# Fitting a minibinder to a mixed hydrophobic and charged surface

A site that combines hydrophobic side chains, exposed backbone and charged groups poses a chemical problem: a binder must cover the greasy parts without leaving polar groups cut off from both water and partners. Here an 82-residue minibinder faced such a site on 2-C-methyl-D-erythritol 4-phosphate cytidylyltransferase from Thermus thermophilus. All structures and binding effects were computed, and only experiments could confirm them.

Target sequence: MEVSVLIPAAGNGLRLGRGPKAFLQVGGRTLLEWTLAAFRDAAEVLVALPPGAEPPKGLGAVFLEGGATRQASVARLLEAASLPLVLVHDVARPFVSRGLVARVLEAAQRSGAAVPVLPVPDTLMAPEGEAYGRVVPREAFRLVQTPQGFFTALLREAHAYARRKGLEASDDAQLVQALGYPVALVEGEATAFKITHPQDLVLAEALARVWSA

Starting binder: MNNLEKLRKKLEELLEKEELYTEEDLKENEEIMEKFFKEHPQISGWLQLHRHFASKEDKEYQTAVVRDAVKFLKIFLKRKFG

The two are predicted to dock like this:
Amino acid sequence: MEVSVLIPAAGNGLRLGRGPKAFLQVGGRTLLEWTLAAFRDAAEVLVALPPGAEPPKGLGAVFLEGGATRQASVARLLEAASLPLVLVHDVARPFVSRGLVARVLEAAQRSGAAVPVLPVPDTLMAPEGEAYGRVVPREAFRLVQTPQGFFTALLREAHAYARRKGLEASDDAQLVQALGYPVALVEGEATAFKITHPQDLVLAEALARVWSA
Amino acid sequence: MNNLEKLRKKLEELLEKEELYTEEDLKENEEIMEKFFKEHPQISGWLQLHRHFASKEDKEYQTAVVRDAVKFLKIFLKRKFG
């Protein structure tokens, strides 16, 4: 695949209490190792690690020092990207299928920007203080995942614009949207969940036993 | 020189140019992209991106978009036609 895969992996994993997420082990492999295996067919893989972290050897990726935020790490990765198409992927989502990657890439090539989403499975309500509040229509919402796909020049401009305006966002789709460029949606996968809390590790360990990308 | 060789030569000339693209370069590239991407709709997002920002007076951004589109076309043509 002629794509630059950008992996912001400088997060400290405070909610998990086990040090940097990139080096957390599941099923005998680090989240970084799982993630790199999912993108083994990519022509270029770039990883942003925590400042001072020693790059692992023999993994076939290019490593650089991350920034203070996820957004800053992605900006540094973009400076090093050499291909006209990028995927941005969270290291905390180790179980990424080839089908998910293909859907995102195909949609990004058709429209310039694409992200995977899932329907909201449970009732959403807006609390009234500490009380149960108004229920909102969950059909109007989606859960957003990675990998997120973009033309490299588009995402570079989105990050440059964000720097000029002091904009901060939790994902790259928001930065591209801030340029007034539409971001297409594709079907996500429940297995591509983000490991965030300790209980996610129980599920991740079980999935690691049977996972085939 | 046949039509494919002429196209490849033009794409290489655009990639070798280190200056910002002129209005003539951008127009010529759009004509090439439009003709090619009508035949290949699965990758037509490059034309959409170009048209979305074509009226913006940002030559650096327009040049970056065209340069990336040309890189992509070279890869695509090599895979499809050798």

Along binder helix 3, Gly45 hydrogen-bonded to the backbone of target Gln109 and Arg110, while Trp46, Leu49, His52 and Phe53 covered a target patch formed by Pro84, Phe151, Leu154 and Tyr181. Helix 4 ran past target Glu157, Ala153, Pro84 and Glu2. Each variant was built from and compared with the reference, meaning the best design up to that point.

## Helix 3 and the hydrophobic patch

S44Q/W46I was predicted to improve binding and became the reference. Binder Ile46 kept tryptophan's contact with target Phe151 but gave up Pro84, while Gln44, like the serine, only grazed target Gln109 and Arg110. The binder shifted, so that its His52, Lys56 and Tyr61 made polar contacts with target Glu157 and its like-charged Asp58 no longer lay close. Better charge pairing may have contributed.

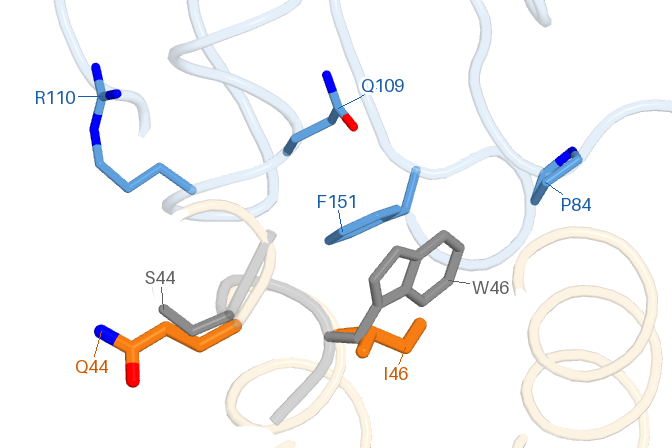
S44Q/W46I is shown near target Pro84, Gln109, Arg110 and Phe151, with old side chains gray, new ones orange and target residues blue. Throughout, dashed lines are the polar contacts of just the one model drawn; the text counts only contacts that most of the models share.

L49Y/H52M made the binder far less likely to bind, by the model. Binder Leu49 had rested on target Phe151 and Leu154, and His52 had linked target Glu157 and Tyr181. The variant could not be placed reliably, perhaps because tyrosine crowded the patch.

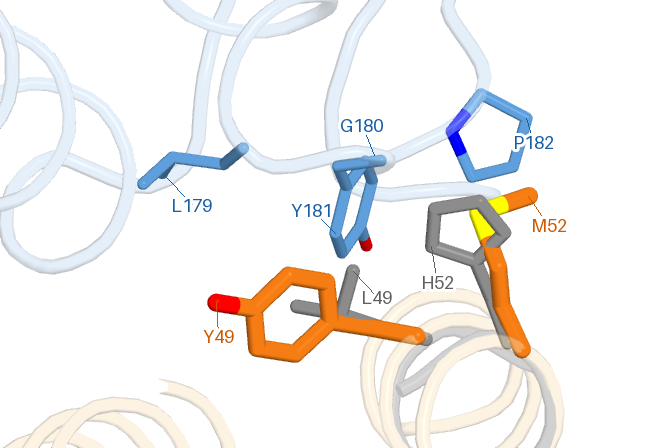
L49Y/H52M is shown near target Leu179 to Pro182, with the old binder superimposed on the new pose.

## The charged edges and the packing between them

With F53D/R79Y, computed binding went down sharply. Binder Phe53 had lain against target Ala153 and Glu157, while Arg79 had paired with target Glu2 and touched Leu83. No dependable pose remained, possibly from putting an acid beside target Glu157, losing the salt bridge, or both.

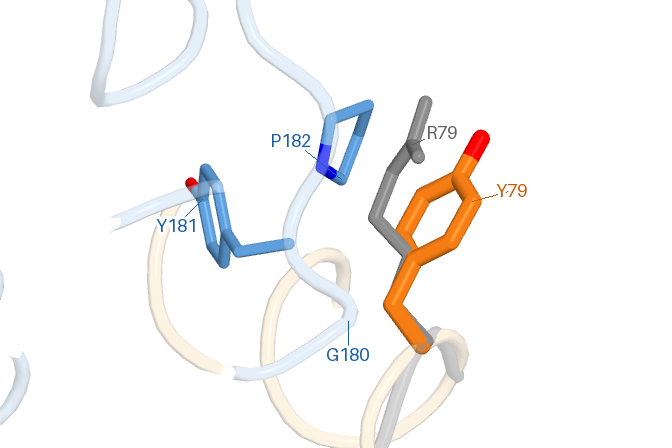
R79Y is shown with target Gly180, Tyr181 and Pro182, with the old binder overlaid on the new pose.

K56H/R79I was predicted to weaken binding greatly. Binder Lys56, in a loop, and Arg79, on helix 4, had formed salt bridges with target Glu157 and Glu2, respectively. Mostly neutral histidine and nonpolar isoleucine are poor substitutes for those charges, and the binder's placement became uncertain.

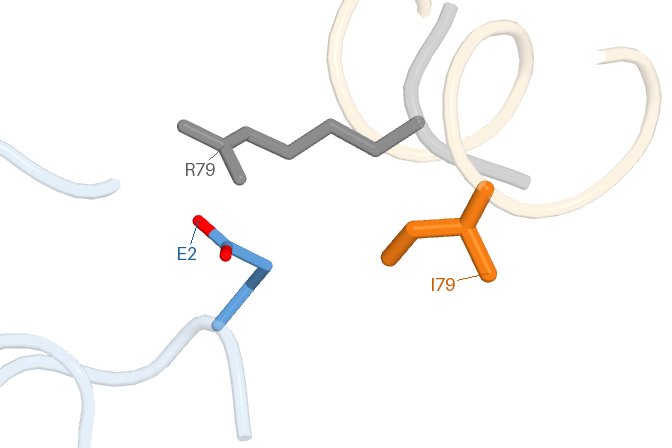
R79I is shown with target Glu2, with the old binder superimposed on the new pose.

The reversion I46W was predicted to impair binding severely. Binder Ile46 had sat against target Phe151, whereas tryptophan gave no trustworthy pose. Because binder Gln44 stayed, this isolated position 46: in this background, the smaller side chain apparently fitted better.

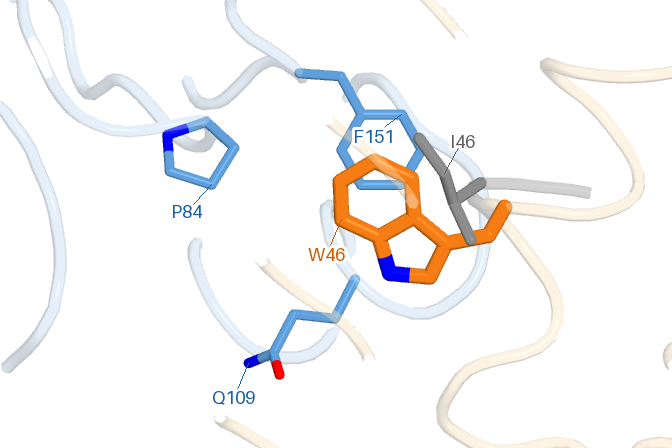
I46W is shown among target Pro84, Gln109 and Phe151.

For H52Y/A69Y, the model made binding much less likely. Binder His52 had hydrogen-bonded to target Glu157 and leaned on Tyr181, while Ala69 on helix 4 had just reached target Ala153. Either larger ring might have caused crowding, but the pose was too uncertain to tell.

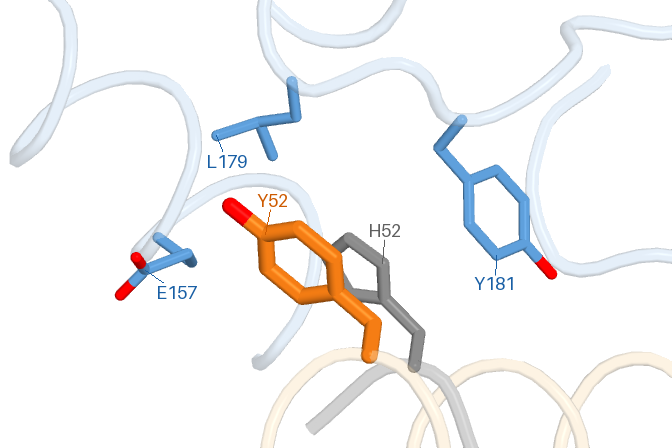
H52Y is shown beside target Glu157, Leu179 and Tyr181.

F72H/R79K sent computed binding far down. Binder Phe72 had nestled among target Leu83, Pro84, Thr152, Ala153 and Arg156, and Arg79 had paired with target Glu2. Histidine is more polar than phenylalanine, and lysine shorter than arginine, so either change could explain the lack of a reliable pose.

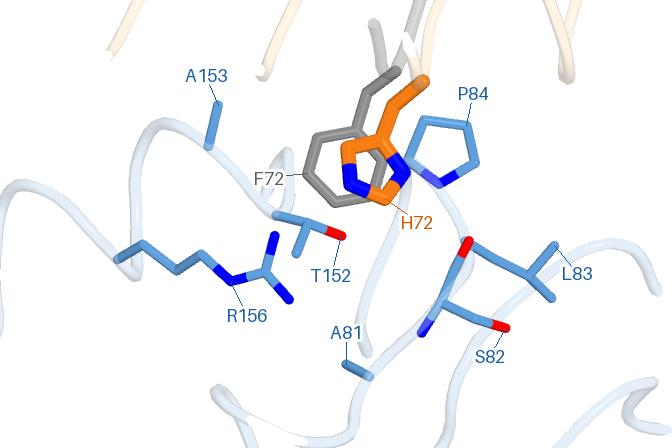
F72H is shown with target Leu83, Pro84, Thr152, Ala153 and Arg156.

## Around target Gln109 and Pro84

I43Y was predicted to strengthen binding greatly and was carried forward. In the loop before binder helix 3, tyrosine lay against target Gln109, as isoleucine had. Elsewhere, binder Gln48 gained hydrogen bonds to target Tyr181 and the Ser111 backbone, and binder Tyr61 settled against target Glu157, which lost its bonds to binder His52 and Lys56. A flat ring can lie well against a glutamine amide, which may have helped reseat the binder.

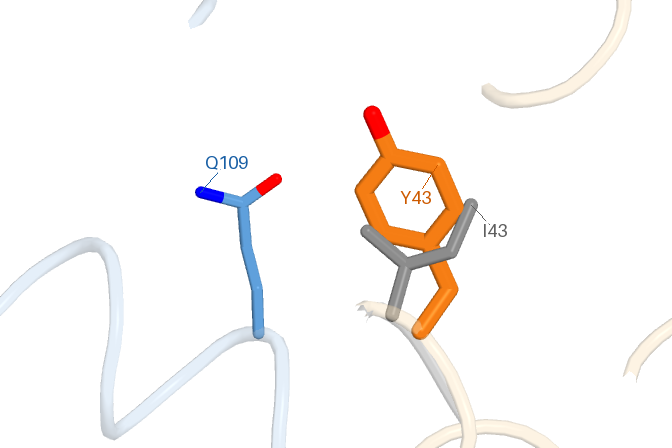
I43Y is shown next to target Gln109.

Computed binding went down with K80T. Lys80 on binder helix 4 had only brushed target Gln109, and threonine made no lasting contact. Binder His52 and Lys56 regained their bonds to target Glu157, so the contacts did not explain the decline.

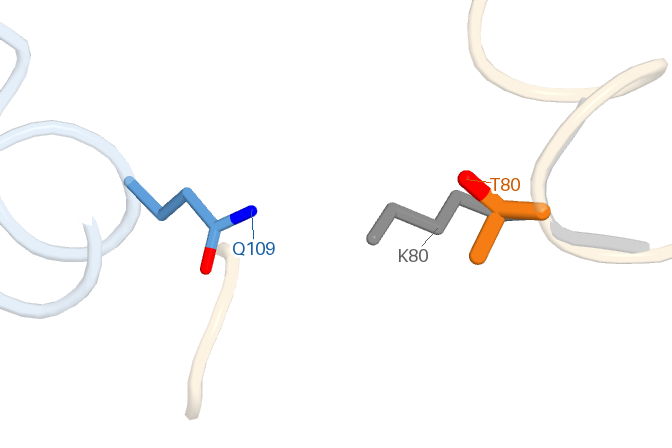
K80T is shown with target Gln109.

Q48F/K56I was predicted to impair binding greatly. Binder Lys56 had by now only skimmed target Leu179, but Gln48 had hydrogen-bonded to target Ser111 and Tyr181, which a phenyl ring cannot do. No reliable pose emerged, and the two changes could not be judged separately.

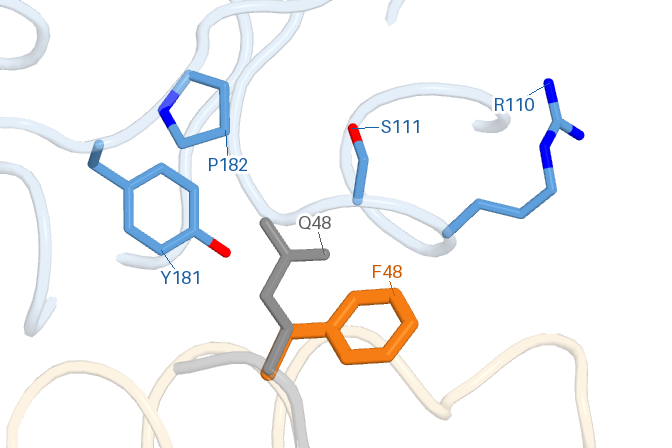
Q48F is shown near target Arg110, Ser111, Tyr181 and Pro182.

F72T left the binder far less likely to bind, by the model. Threonine still touched target Pro84 but lost the ring's contacts with Leu83, Thr152, Ala153 and Arg156. The short, branched side chain probably filled this space poorly, and renewed bonds from binder His52 and Lys56 to target Glu157 did not compensate.

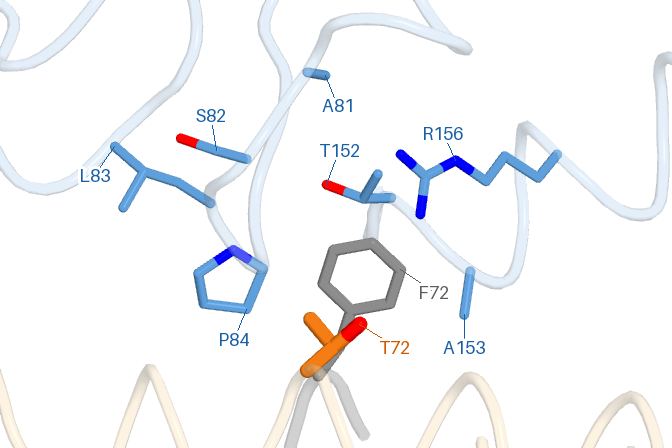
F72T is shown among target Leu83, Pro84, Thr152, Ala153 and Arg156.

K80Y was predicted to weaken binding. Where lysine had made only glancing contact, binder Tyr80 hydrogen-bonded to target Gln109 and the Glu2 backbone. However, binder Gln48 lost its bond to target Ser111, and Arg79 left target Leu83. Attractive new contacts may thus have come at the expense of the fit elsewhere.

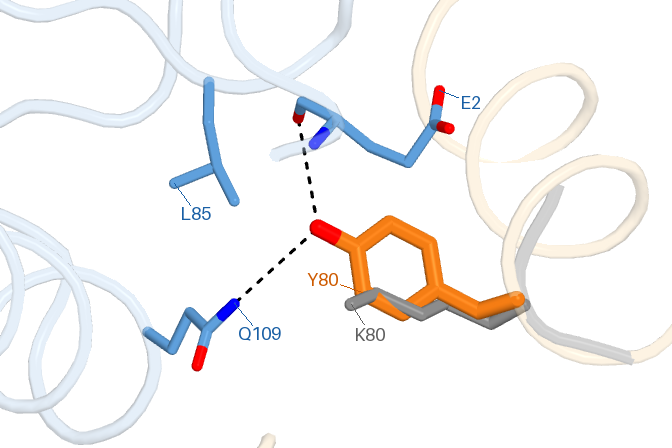
K80Y is shown with target Glu2, Leu85 and Gln109.

## Helix 3 against the target backbone and Tyr181

After G45T/F76W, computed binding fell steeply. Binder Gly45 had made a backbone hydrogen bond with target Arg110, and Phe76 on helix 4 had covered target Pro84. Both changes added bulk at existing contacts, a possible reason why the binder found no convincing position.

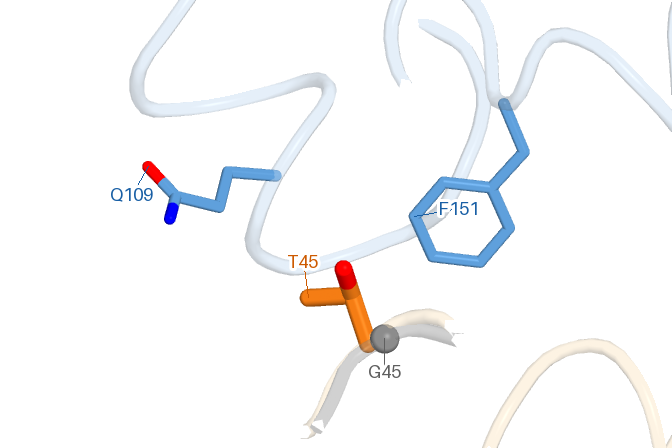
G45T is shown near target Gln109 and Phe151, with the old binder overlaid on the new pose.

G45S/Q48N made binding far less likely, by the model. Serine added a side chain where binder Gly45 had met the target backbone, and asparagine shortened the amide that had reached target Ser111 and Tyr181. The pose became unreliable, suggesting that spacing mattered at one or both positions.

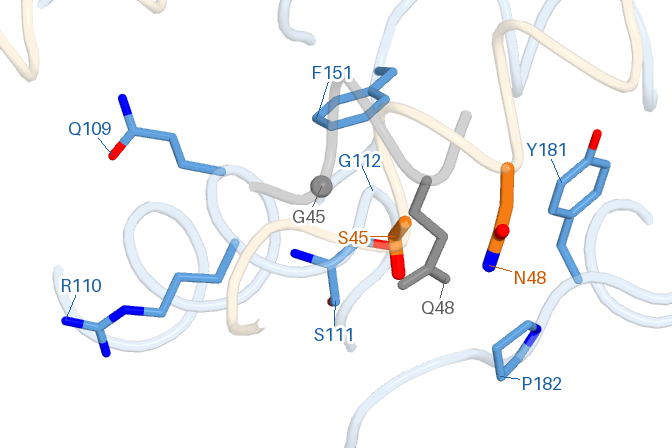
G45S/Q48N is shown with target Gln109 to Gly112, Phe151 and Tyr181.

Q48K/H52F was predicted to improve binding, and this variant became the reference. Binder Lys48 gave up glutamine's hydrogen bonds but still rested on target Tyr181. Binder Phe52 kept histidine's contact with that tyrosine and spread onto target Leu179 and Gly180. Broader packing may have outweighed the lost bonds, although neither change was tested alone.

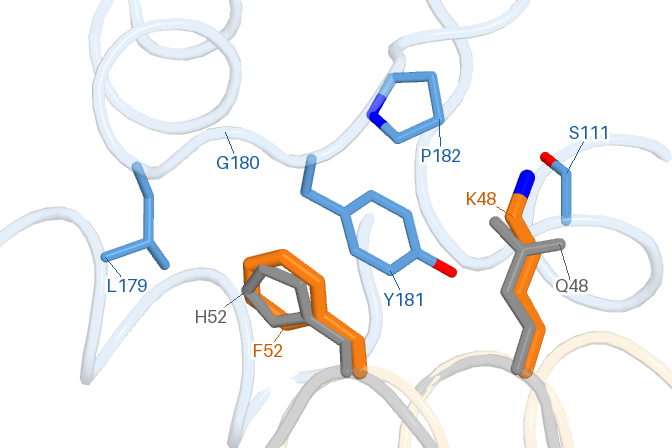
Q48K/H52F is shown beside target Ser111 and Leu179 to Pro182.

## Helix 4 and the loop before helix 3

Y61E/D68W was predicted to weaken binding severely. Binder Tyr61 had packed against and hydrogen-bonded to target Glu157, whereas glutamate, possibly repelled, only grazed target Arg164. Binder Trp68 touched target Arg156 but could not keep aspartate's salt bridge to it. Binder Gly45 also lost a backbone bond to target Gln109.

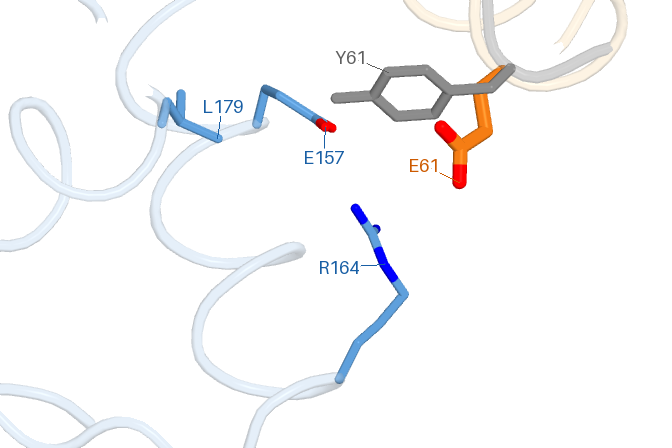
Y61E is shown near target Glu157, Arg164 and Leu179.

With Q44S/F72Q, computed binding went down slightly. Binder Ser44 gained a hydrogen bond to the target Arg110 backbone, while Gln72 kept only target Pro84 among the ring's partners. Binder Lys48 lost its packing and Asp68 its salt bridge. The new bond may have softened these losses, or flexible glutamine may have been better tolerated than threonine.

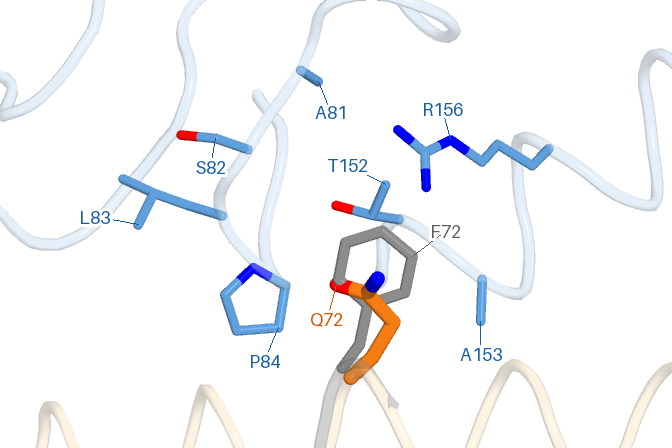
F72Q is shown with target Leu83, Pro84, Thr152, Ala153 and Arg156.

F72V/I75D was predicted to impair binding greatly. Binder Val72 reached only target Pro84, and Asp75 lost isoleucine's contact with that proline. Binder Lys48, Phe53 and Asp68 lost interactions too, suggesting that a smaller, more acidic face on helix 4 loosened the wider interface.

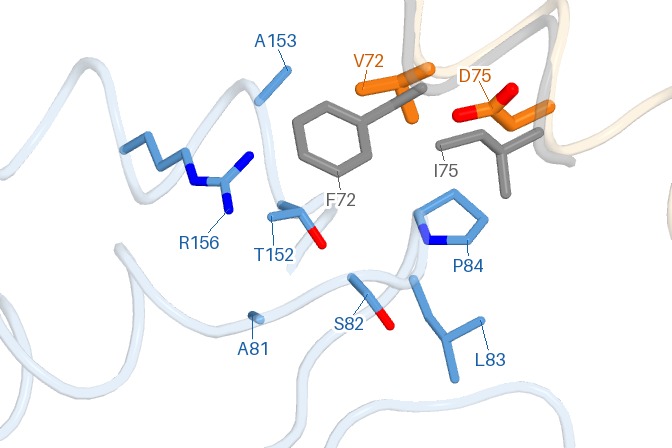
F72V/I75D is shown near target Leu83, Pro84, Thr152, Ala153 and Arg156.

The Q42W/Y43I variant was far less likely to bind, by the model. In the binder loop, Gln42 had lightly touched target Gln109 and Arg110, and Tyr43 had rested on that glutamine. The loss of a dependable pose agreed with the earlier benefit of tyrosine, though tryptophan could also have interfered.

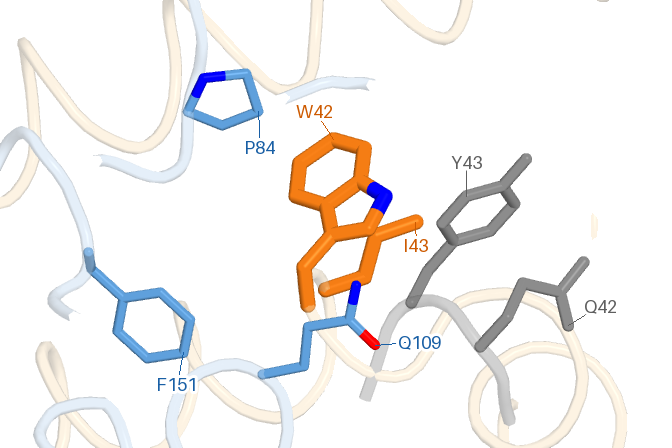
Q42W/Y43I is shown with target Pro84, Gln109 and Phe151, with the old binder superimposed on the new pose.

## The whole interface

The best design carried I43Y/S44Q/W46I/Q48K/H52F. By the model, it was far more likely to bind than the starting binder, and its interface was predicted with confidence.

Final binder: MNNLEKLRKKLEELLEKEELYTEEDLKENEEIMEKFFKEHPQYQGILKLHRFFASKEDKEYQTAVVRDAVKFLKIFLKRKFG

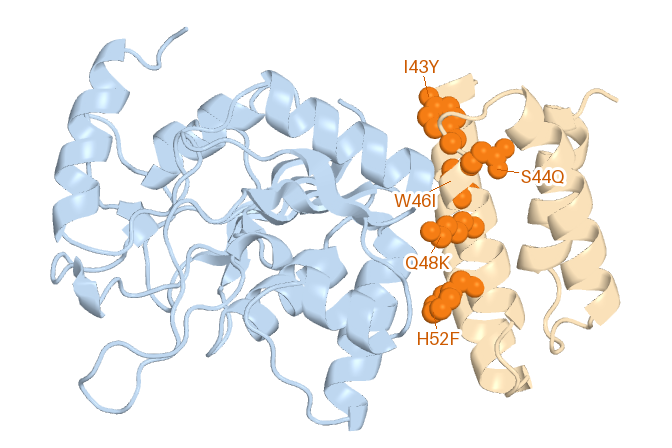
The final complex is shown with the target pale blue, the binder pale orange and the side chains that differ from the start as orange spheres.

Around binder helix 3, the predictions favored aromatic Tyr43 against target Gln109 and compact, hydrophobic Ile46 against target Phe151, each supported by a single change. Paired changes pointed less directly to Gly45 against the target backbone, aliphatic Leu49 on target Phe151 and Leu154, and Lys48 with aromatic Phe52 around target Tyr181.

On binder helix 4, they favored the Phe72 ring between target Pro84 and Ala153, and Lys80 over threonine or tyrosine. Paired changes also supported hydrophobic Ile75 and Phe76 on target Pro84, along with binder Tyr61, Asp68 and Arg79 as polar partners for target Glu157, Arg156 and Glu2, respectively. The predictions argued against added bulk at binder positions 45, 46 and 49, short branched residues at 72, acids at 53, 61 and 75, and extra hydrogen bonds gained at the cost of the surrounding fit.